Acidic side chains dotted the helical surface of this target, a putative helix-turn-helix domain-containing transposase protein from Actinomycetes (possibly just one domain of it). Between them lay glutamines, an arginine and some nonpolar and aromatic groups. The problem with any such site is that covering it strips water from charged and polar atoms, a cost the binder has to repay.

Target sequence: MLTGRRFQVEFTDEQAGYAEQVGAACRAVWNTGLEQRREYRRRGAWMSYGPQAHELAEAKAEQAWLKDVPGHCLQQTLMDLAKACREHGTFAVR

Starting antibody Fv: VH: QVQLVQSGAEVKKPGASVKVSCKASGYTFTFFSHHWVRQAPGQGLEWMGRINLFFDFIKYAPRLQDRVTMTRDTSTSTVYMELSSLRSEDTAVYYCARSFLGSIDYWGQGTTVTVSS VL: DVVMTQSPLSLPVTLGQPASISCKSSQSLVLSNGTNLLNWFQQRPGQSPRRLIYEGSKRDSGVPDRFSGSGSGTDFTLKISRVEAEDVGVYYCMQYIQTPFTFGQGTRLEIK

In silico complex, binder last:
Amino acid sequence: MLTGRRFQVEFTDEQAGYAEQVGAACRAVWNTGLEQRREYRRRGAWMSYGPQAHELAEAKAEQAWLKDVPGHCLQQTLMDLAKACREHGTFAVR
Amino acid sequence: QVQLVQSGAEVKKPGASVKVSCKASGYTFTFFSHHWVRQAPGQGLEWMGRINLFFDFIKYAPRLQDRVTMTRDTSTSTVYMELSSLRSEDTAVYYCARSFLGSIDYWGQGTTVTVSS
Amino acid sequence: DVVMTQSPLSLPVTLGQPASISCKSSQSLVLSNGTNLLNWFQQRPGQSPRRLIYEGSKRDSGVPDRFSGSGSGTDFTLKISRVEAEDVGVYYCMQYIQTPFTFGQGTRLEIK
């Protein structure tokens, strides 16, 4: 009757480790993407999500630290970055 | 202000290797990709490969992947290209270039490599 | 590999007249958001290439407005509205949608 409770504890530890991996990857994508957008803005240009997402997909195929991270999480990070830059100005985004 | 300054001309014999350097200045080196592109005399441009410093990966042109090696030194903001097992058809001007999301926006002055018996 | 085909390969033009260079790719260069991953470069005699156009149609900083890029997908055009003496050189298109990145053969523009 009280079966199955042990599985949640071990699964939670693995989920915590994976959550940290995903968080670190998203922060790296945000910081890298933000600097890309800042460089374009310094030249009087505007970078859009599409070219950033294309480069991210290429990087994901080549890098172990990105490979197992869900693509939609990384894509959402770039979309959130694009929204933040549009709403607040690229140099005001942190 | 953006500058890519390449090492000097090289003369090599068939079968040797050549290593060309490209020193970057005027921008944050690690936030850009760097490419090597060559141009044989009187010919067009051939992409050799790219090192993406954003995500820290390298892609080579399949035709050259067995002979080309690209490396970097972030402490000196320098990228390198080494081409081994040289042949006479490798005689070319070798350009380094910076890119922003695959779009090449600045080129070095070029390095002439001559391969002759 | 994406094959890039330029035409014409040789383009003699009278000073002050328009010039048009075609670039066709064997595969689409447009991303789902409508962005075309195509550069145009100018290489003057004895010089390194210089970027004129990025994303198929956007003029780089410092490029005169007589240069314009157009097209989408597989068909692209570089136009010079009035050719000047300083425009002599070879013009290249390059796709950057997938590796290996590939160039057209080049179009040699000369004043006749």

All the structures and binding effects described here were inferred by computation, and none was measured. Each step was compared with the baseline, meaning the best design up to that point. Antibody residues are labelled heavy or light and numbered sequentially along each chain.

## Step 1: heavy Phe57His

Predicted binding was weaker with heavy Phe57His, and the edit was dropped. In CDR-H2, the phenylalanine had rested against target Glu58, Ala59, Glu62 and Gln63. The histidine could not be placed reliably, but a smaller, more polar ring probably made a poorer cover for the alanine and the carbon stems of its neighbours.

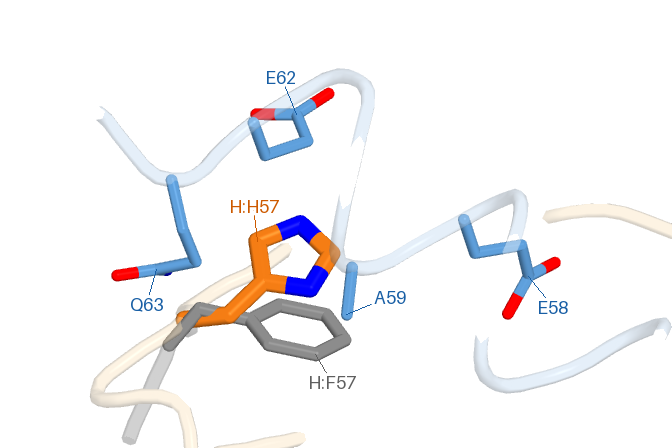
Heavy Phe57His beside target Glu58, Ala59, Glu62 and Gln63, with the old side chain gray, the new one orange and target residues blue. Each close-up shows one of several predicted models, with close polar atoms joined by dashes; the text counts only contacts that most of the models share.

## Step 2: light Leu31Asn

Light Leu31Asn had a negative predicted effect, so the leucine stayed. This CDR-L1 side chain had lain against target Gly50 and His54. No dependable geometry emerged for the variant, though asparagine plausibly gave up nonpolar contact while being costlier to bury.

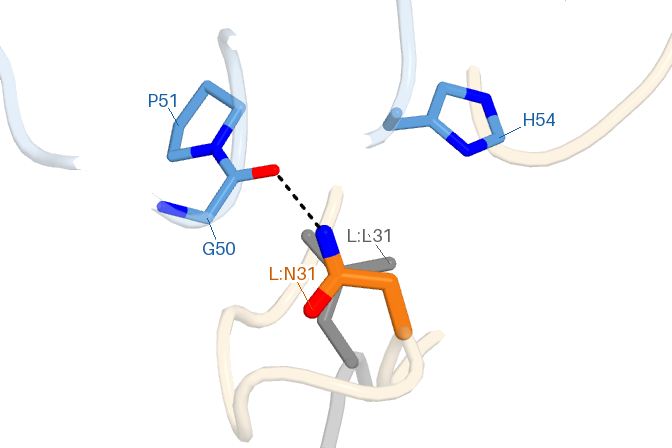
Light Leu31Asn with target Gly50, Pro51 and His54.

## Step 3: heavy Asp105Gln

Heavy Asp105Gln, in CDR-H3, was predicted to destabilize the complex and was rejected. The aspartate had formed a salt bridge with target Arg43, which also sat near heavy Arg98 and light Arg51. The new binding mode was uncertain, but removing a negative charge from among three arginines may have left their repulsion less well offset.

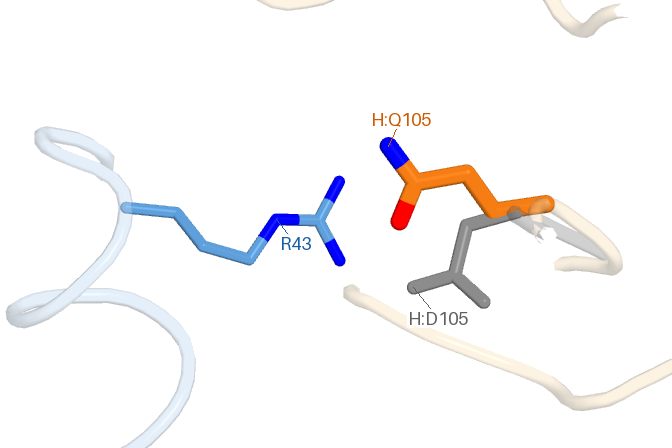
Heavy Asp105Gln near target Arg43, with the variant superimposed on the earlier design's pose.

## Step 4: heavy Phe55Leu/Asp56Leu

Predicted affinity fell with heavy Phe55Leu/Asp56Leu, and neither CDR-H2 edit was kept. The phenylalanine had touched target Glu55, Ala59, Trp65 and Leu66, and both original residues had backbone hydrogen bonds to target Gln63. Lost ring contact or an altered loop shape could have been responsible, but the variant's placement was unclear and the two edits could not be judged separately.

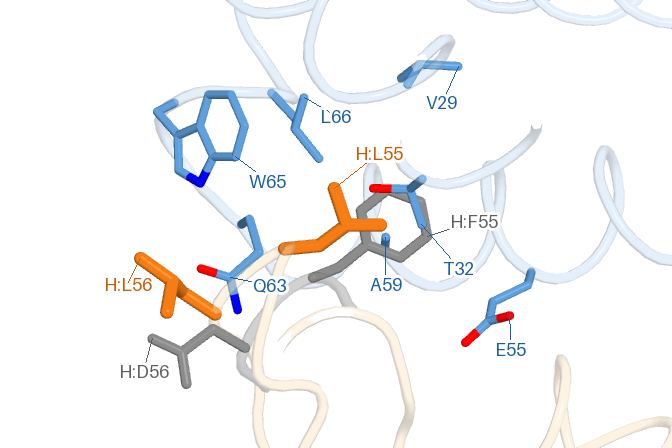
Heavy Phe55Leu/Asp56Leu with target residues including Glu55, Ala59, Gln63, Trp65 and Leu66.

## Step 5: heavy Phe100Arg

The modelled interface deteriorated with heavy Phe100Arg, leaving the baseline unchanged. From CDR-H3, the phenylalanine had contacted target Gln36, Glu39, Tyr40 and Met47. Arginine might seem a natural partner for that glutamate, yet no trustworthy arrangement was found. The spot probably suited an uncharged side chain that could pack against the tyrosine and methionine.

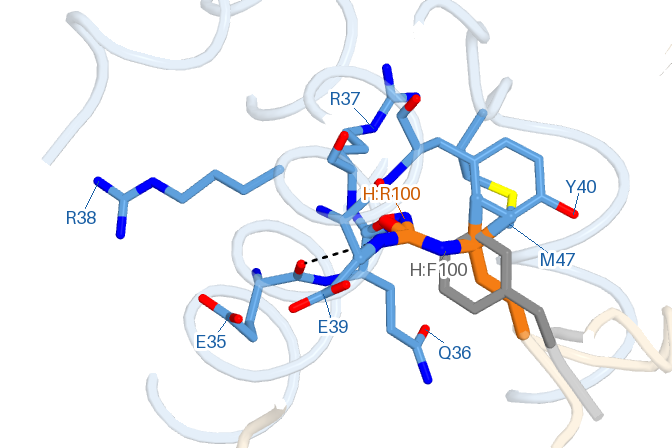
Heavy Phe100Arg among target residues including Gln36, Glu39, Tyr40 and Met47.

## Step 6: heavy Lys59Asn

Heavy Lys59Asn left predicted binding about the same and was not adopted. The CDR-H2 lysine had lain against target Glu62 and formed a salt bridge with it, while the asparagine's contacts remained unresolved. That ion pair apparently contributed little, as often happens where water competes for both charges.

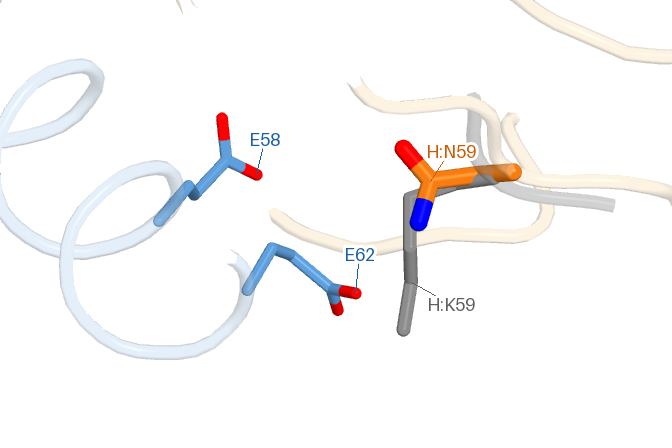
Heavy Lys59Asn beside target Glu58 and Glu62.

## Step 7: light Asn33Asp

With light Asn33Asp, predicted affinity rose, and the variant became the baseline. The CDR-L1 asparagine had only grazed target Ser48 and Gly50, whereas aspartate hydrogen-bonded to the Gly50 backbone. A carboxylate is a good acceptor for the exposed backbone NH groups near the start of a helix, which likely explained the gain. Elsewhere, heavy Lys59 lost its packing against target Glu62.

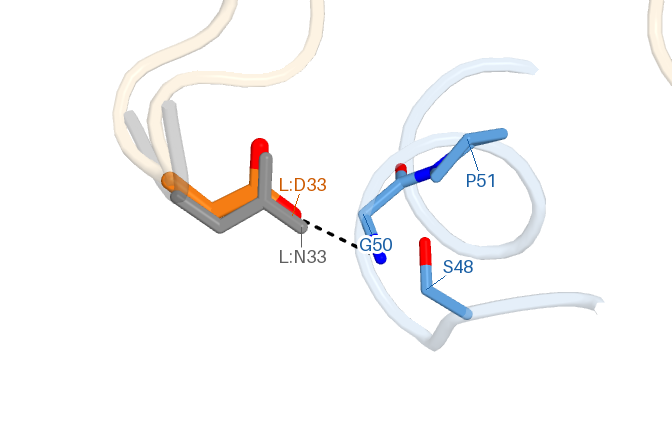
Light Asn33Asp with target Ser48, Gly50 and Pro51.

## Step 8: heavy Phe100Tyr

The predicted effect of heavy Phe100Tyr was neutral, so the baseline held. Both rings contacted target Gln36, Tyr40 and Met47, and the added hydroxyl found no hydrogen-bond partner on the target. A new contact between light Tyr54 and target Ala45 brought no evident benefit.

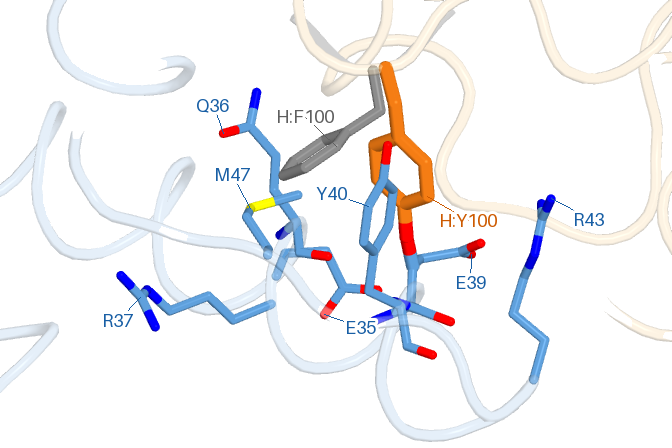
Heavy Phe100Tyr with target residues including Gln36, Tyr40 and Met47.

## Step 9: heavy Leu101Arg

Heavy Leu101Arg weakened predicted binding and was discarded. The CDR-H3 leucine had nestled among target Met47, Pro51, Gln52 and Glu55. Arginine kept those contacts, adding packing and a hydrogen bond with target Gln36 and a salt bridge with target Glu55. The contacts alone therefore did not explain the result. Perhaps dehydrating the guanidinium group cost more than the new bonds returned.

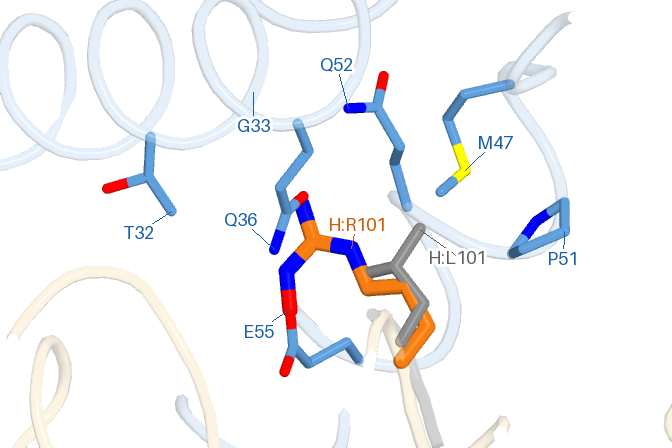
Heavy Leu101Arg amid target residues including Gln36, Met47, Pro51, Gln52 and Glu55.

## Step 10: heavy Phe55Ile

For heavy Phe55Ile the predicted effect was negative, and the edit was set aside. In the baseline, the ring met target Leu56, Ala59, Trp65 and Leu66, a distinctly hydrophobic patch. Isoleucine had no well-defined placement. Hydrophobicity alone seemed insufficient, possibly because a shorter, branched side chain lacked the reach and flat face of a ring.

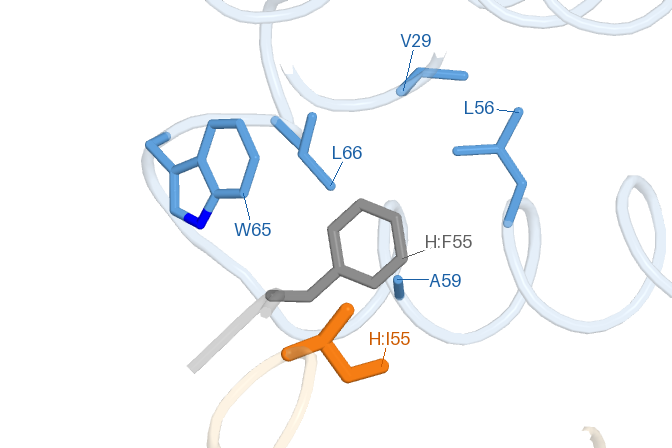
Heavy Phe55Ile facing target Val29, Leu56, Ala59, Trp65 and Leu66.

## Step 11: heavy Phe55Tyr

Heavy Phe55Tyr was predicted to stabilize the complex and was carried forward. Tyrosine preserved the contacts with the hydrophobic patch and the backbone hydrogen bond to target Gln63, and it also reached target Glu55. Next door, heavy Phe54 gained contact with target Gln36. Since the hydroxyl showed no hydrogen bond to the target, fuller packing was the likelier cause.

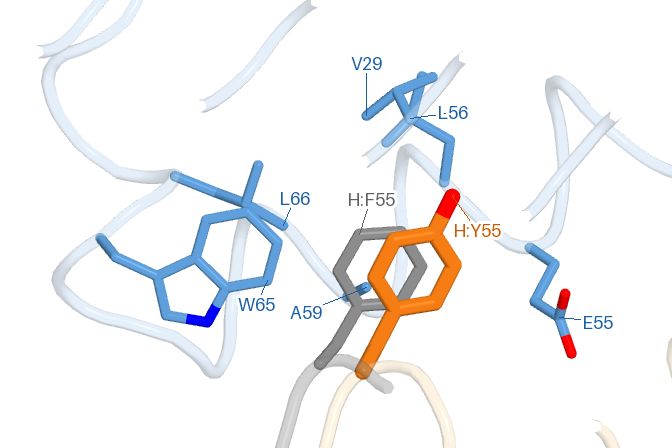
Heavy Phe55Tyr facing target Val29, Glu55, Leu56, Ala59, Trp65 and Leu66.

## Step 12: heavy Phe54Pro

The modelled interface improved with heavy Phe54Pro, which joined the baseline. The phenylalanine had leaned on target Thr32, Gln36 and Glu55, while proline merely brushed Thr32, so the contacts offered no explanation. Proline may have steadied the CDR-H2 turn, or removing the ring may have let those polar target groups stay hydrated.

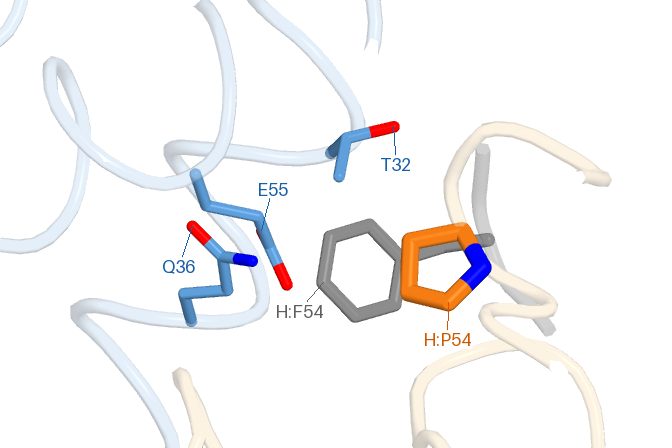
Heavy Phe54Pro near target Thr32, Gln36 and Glu55.

## Step 13: light Lys58Ile

Predicted affinity hardly moved with light Lys58Ile, and the lysine was retained. This CDR-L2 residue had made only glancing contact with target Trp46, and isoleucine made no lasting contact with the target. It was probably too far out to exploit the tryptophan.

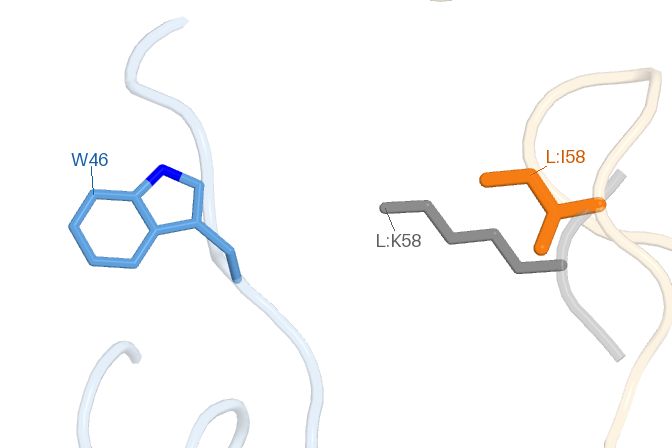
Light Lys58Ile and target Trp46.

## Step 14: light Lys58Gly

Light Lys58Gly made no appreciable difference to predicted binding and was not kept either. Glycine had no persistent target contact. That the whole side chain could be removed suggested that its brush with target Trp46 mattered little.

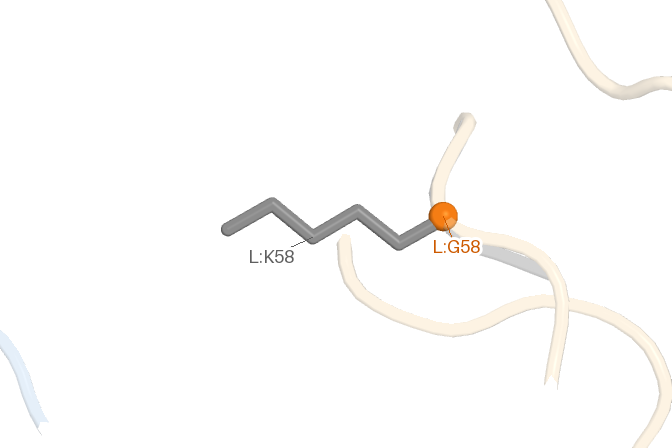
Light Lys58Gly, with the old binder superimposed on the new pose and no target residue near enough to draw.

## Step 15: heavy Phe31His

Predicted binding was stronger after heavy Phe31His, making this the new baseline. Like the phenylalanine, the CDR-H1 histidine sat against target Glu35, but it also hydrogen-bonded to target Glu39. A ring able to donate a hydrogen bond plausibly suited these acidic neighbours better than a purely nonpolar one.

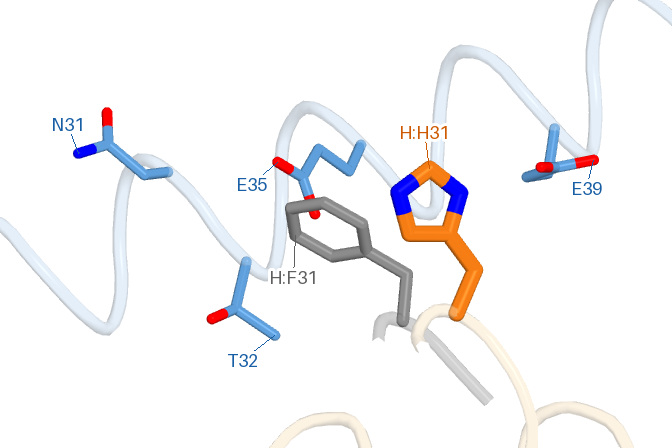
Heavy Phe31His with target Asn31, Thr32, Glu35 and Glu39.

## Step 16: heavy Leu101Met

Heavy Leu101Met had an essentially neutral predicted effect, so leucine remained. Methionine kept the contacts with target Gln36, Pro51, Gln52 and Glu55, and both it and heavy Phe100 picked up target Met47. Meanwhile, the baseline's hydrogen bonds from light Asp33 to target Ser48 and from light Glu55 to target Tyr40 disappeared. The gains and losses may have cancelled.

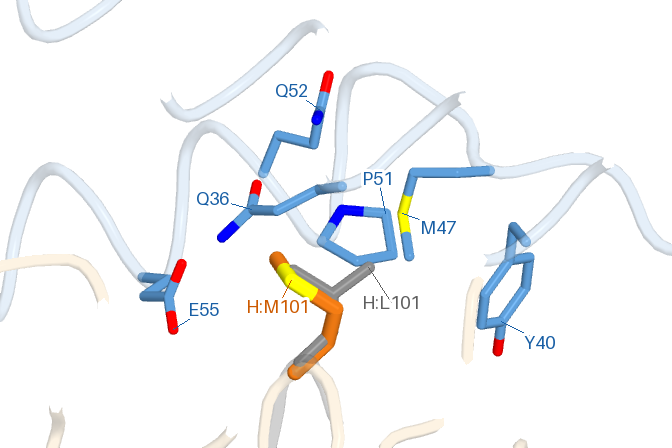
Heavy Leu101Met among target Gln36, Tyr40, Met47, Pro51, Gln52 and Glu55.

## Step 17: heavy Phe57Leu/light Phe101Lys

Together, heavy Phe57Leu/light Phe101Lys lowered predicted affinity, and both were dropped. Leucine still touched target Ala59, Glu62 and Gln63 but lost Glu58. In CDR-L3, where phenylalanine had made no consistent contact, lysine formed a salt bridge with target Glu58. Heavy Arg50 switched from that glutamate to target Glu62, and heavy Lys59 lost its own bridge there. The added charge thus seemed to reshuffle ion pairs while packing shrank, although neither edit could be blamed alone.

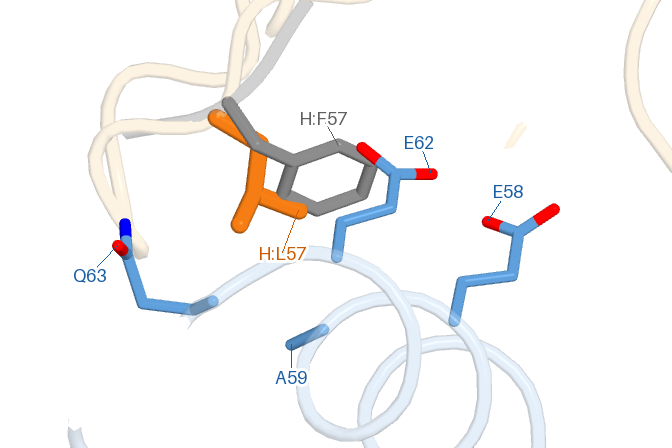
Heavy Phe57Leu beside target Glu58, Ala59, Glu62 and Gln63.

## Step 18: heavy Phe32Tyr/Phe100Leu

The predicted effect of heavy Phe32Tyr/Phe100Leu was positive, and both edits were kept. In CDR-H1, tyrosine maintained the ring's contact with target Glu39 and added a hydrogen bond to it. Leucine covered target Gln36, Glu39 and Tyr40 as the phenylalanine had, and light Tyr54 gained contact with target Tyr40. A hydroxyl paired with a carboxylate was a plausible source of the gain, but neither edit was tested alone.

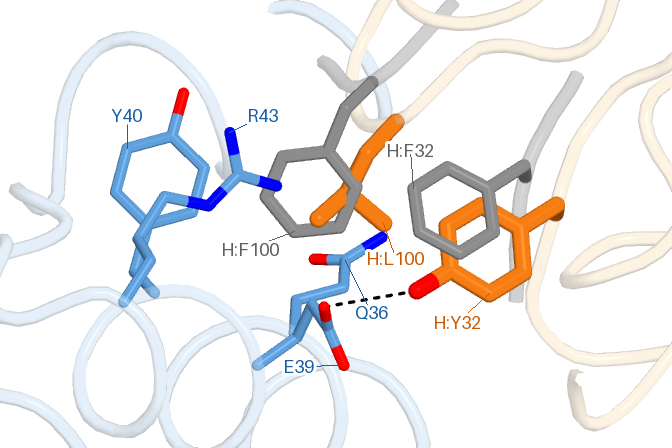
Heavy Phe32Tyr/Phe100Leu with target Gln36, Glu39, Tyr40 and Arg43.

## The resulting design and the site's preferences

The best design came from step 18, with far stronger predicted binding than the start and a confidently modelled interface. It carried heavy Phe31His/Phe32Tyr/Phe54Pro/Phe55Tyr/Phe100Leu and light Asn33Asp.

Final sequence: VH: QVQLVQSGAEVKKPGASVKVSCKASGYTFTHYSHHWVRQAPGQGLEWMGRINLPYDFIKYAPRLQDRVTMTRDTSTSTVYMELSSLRSEDTAVYYCARSLLGSIDYWGQGTTVTVSS VL: DVVMTQSPLSLPVTLGQPASISCKSSQSLVLSDGTNLLNWFQQRPGQSPRRLIYEGSKRDSGVPDRFSGSGSGTDFTLKISRVEAEDVGVYYCMQYIQTPFTFGQGTRLEIK

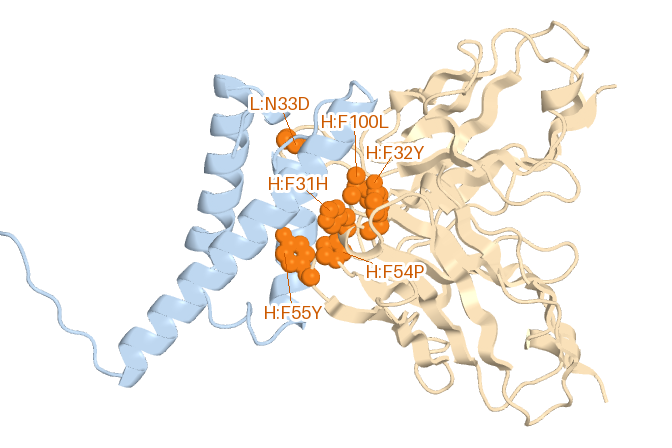
The whole final complex, with the target pale blue, the binder pale orange and side chains that differ from the start as orange spheres.

The predictions favored an interface built on uncharged packing residues. Heavy position 55 did best with an aromatic ring, preferably tyrosine, against target Leu56, Ala59, Trp65 and Leu66, with heavy Phe57 alongside. Heavy position 100 accommodated phenylalanine, tyrosine or, together with heavy Tyr32, leucine. Heavy position 101 accepted leucine or methionine, and light position 31 preferred leucine to asparagine. At heavy position 54, proline was favored over phenylalanine despite touching less.

Around that packing, the predictions favored well-placed polar groups: light Asp33 at the target Gly50 backbone, and rings able to donate hydrogen bonds at heavy positions 31 and 32, near target Glu35 and Glu39. Of those two rings, only heavy Tyr32 was hydrogen-bonded to target Glu39 in the final model. Heavy Asp105 was preferred to glutamine, although its initial salt bridge was not among the final contacts. Heavy position 59 and light position 58 were indifferent to the edits tried.

The changes to avoid, by these predictions, were aliphatic replacement of the ring at heavy position 55, smaller polar residues at heavy 57 or light 31, and arginine at heavy 100 or 101, however inviting the target's nearby glutamates looked.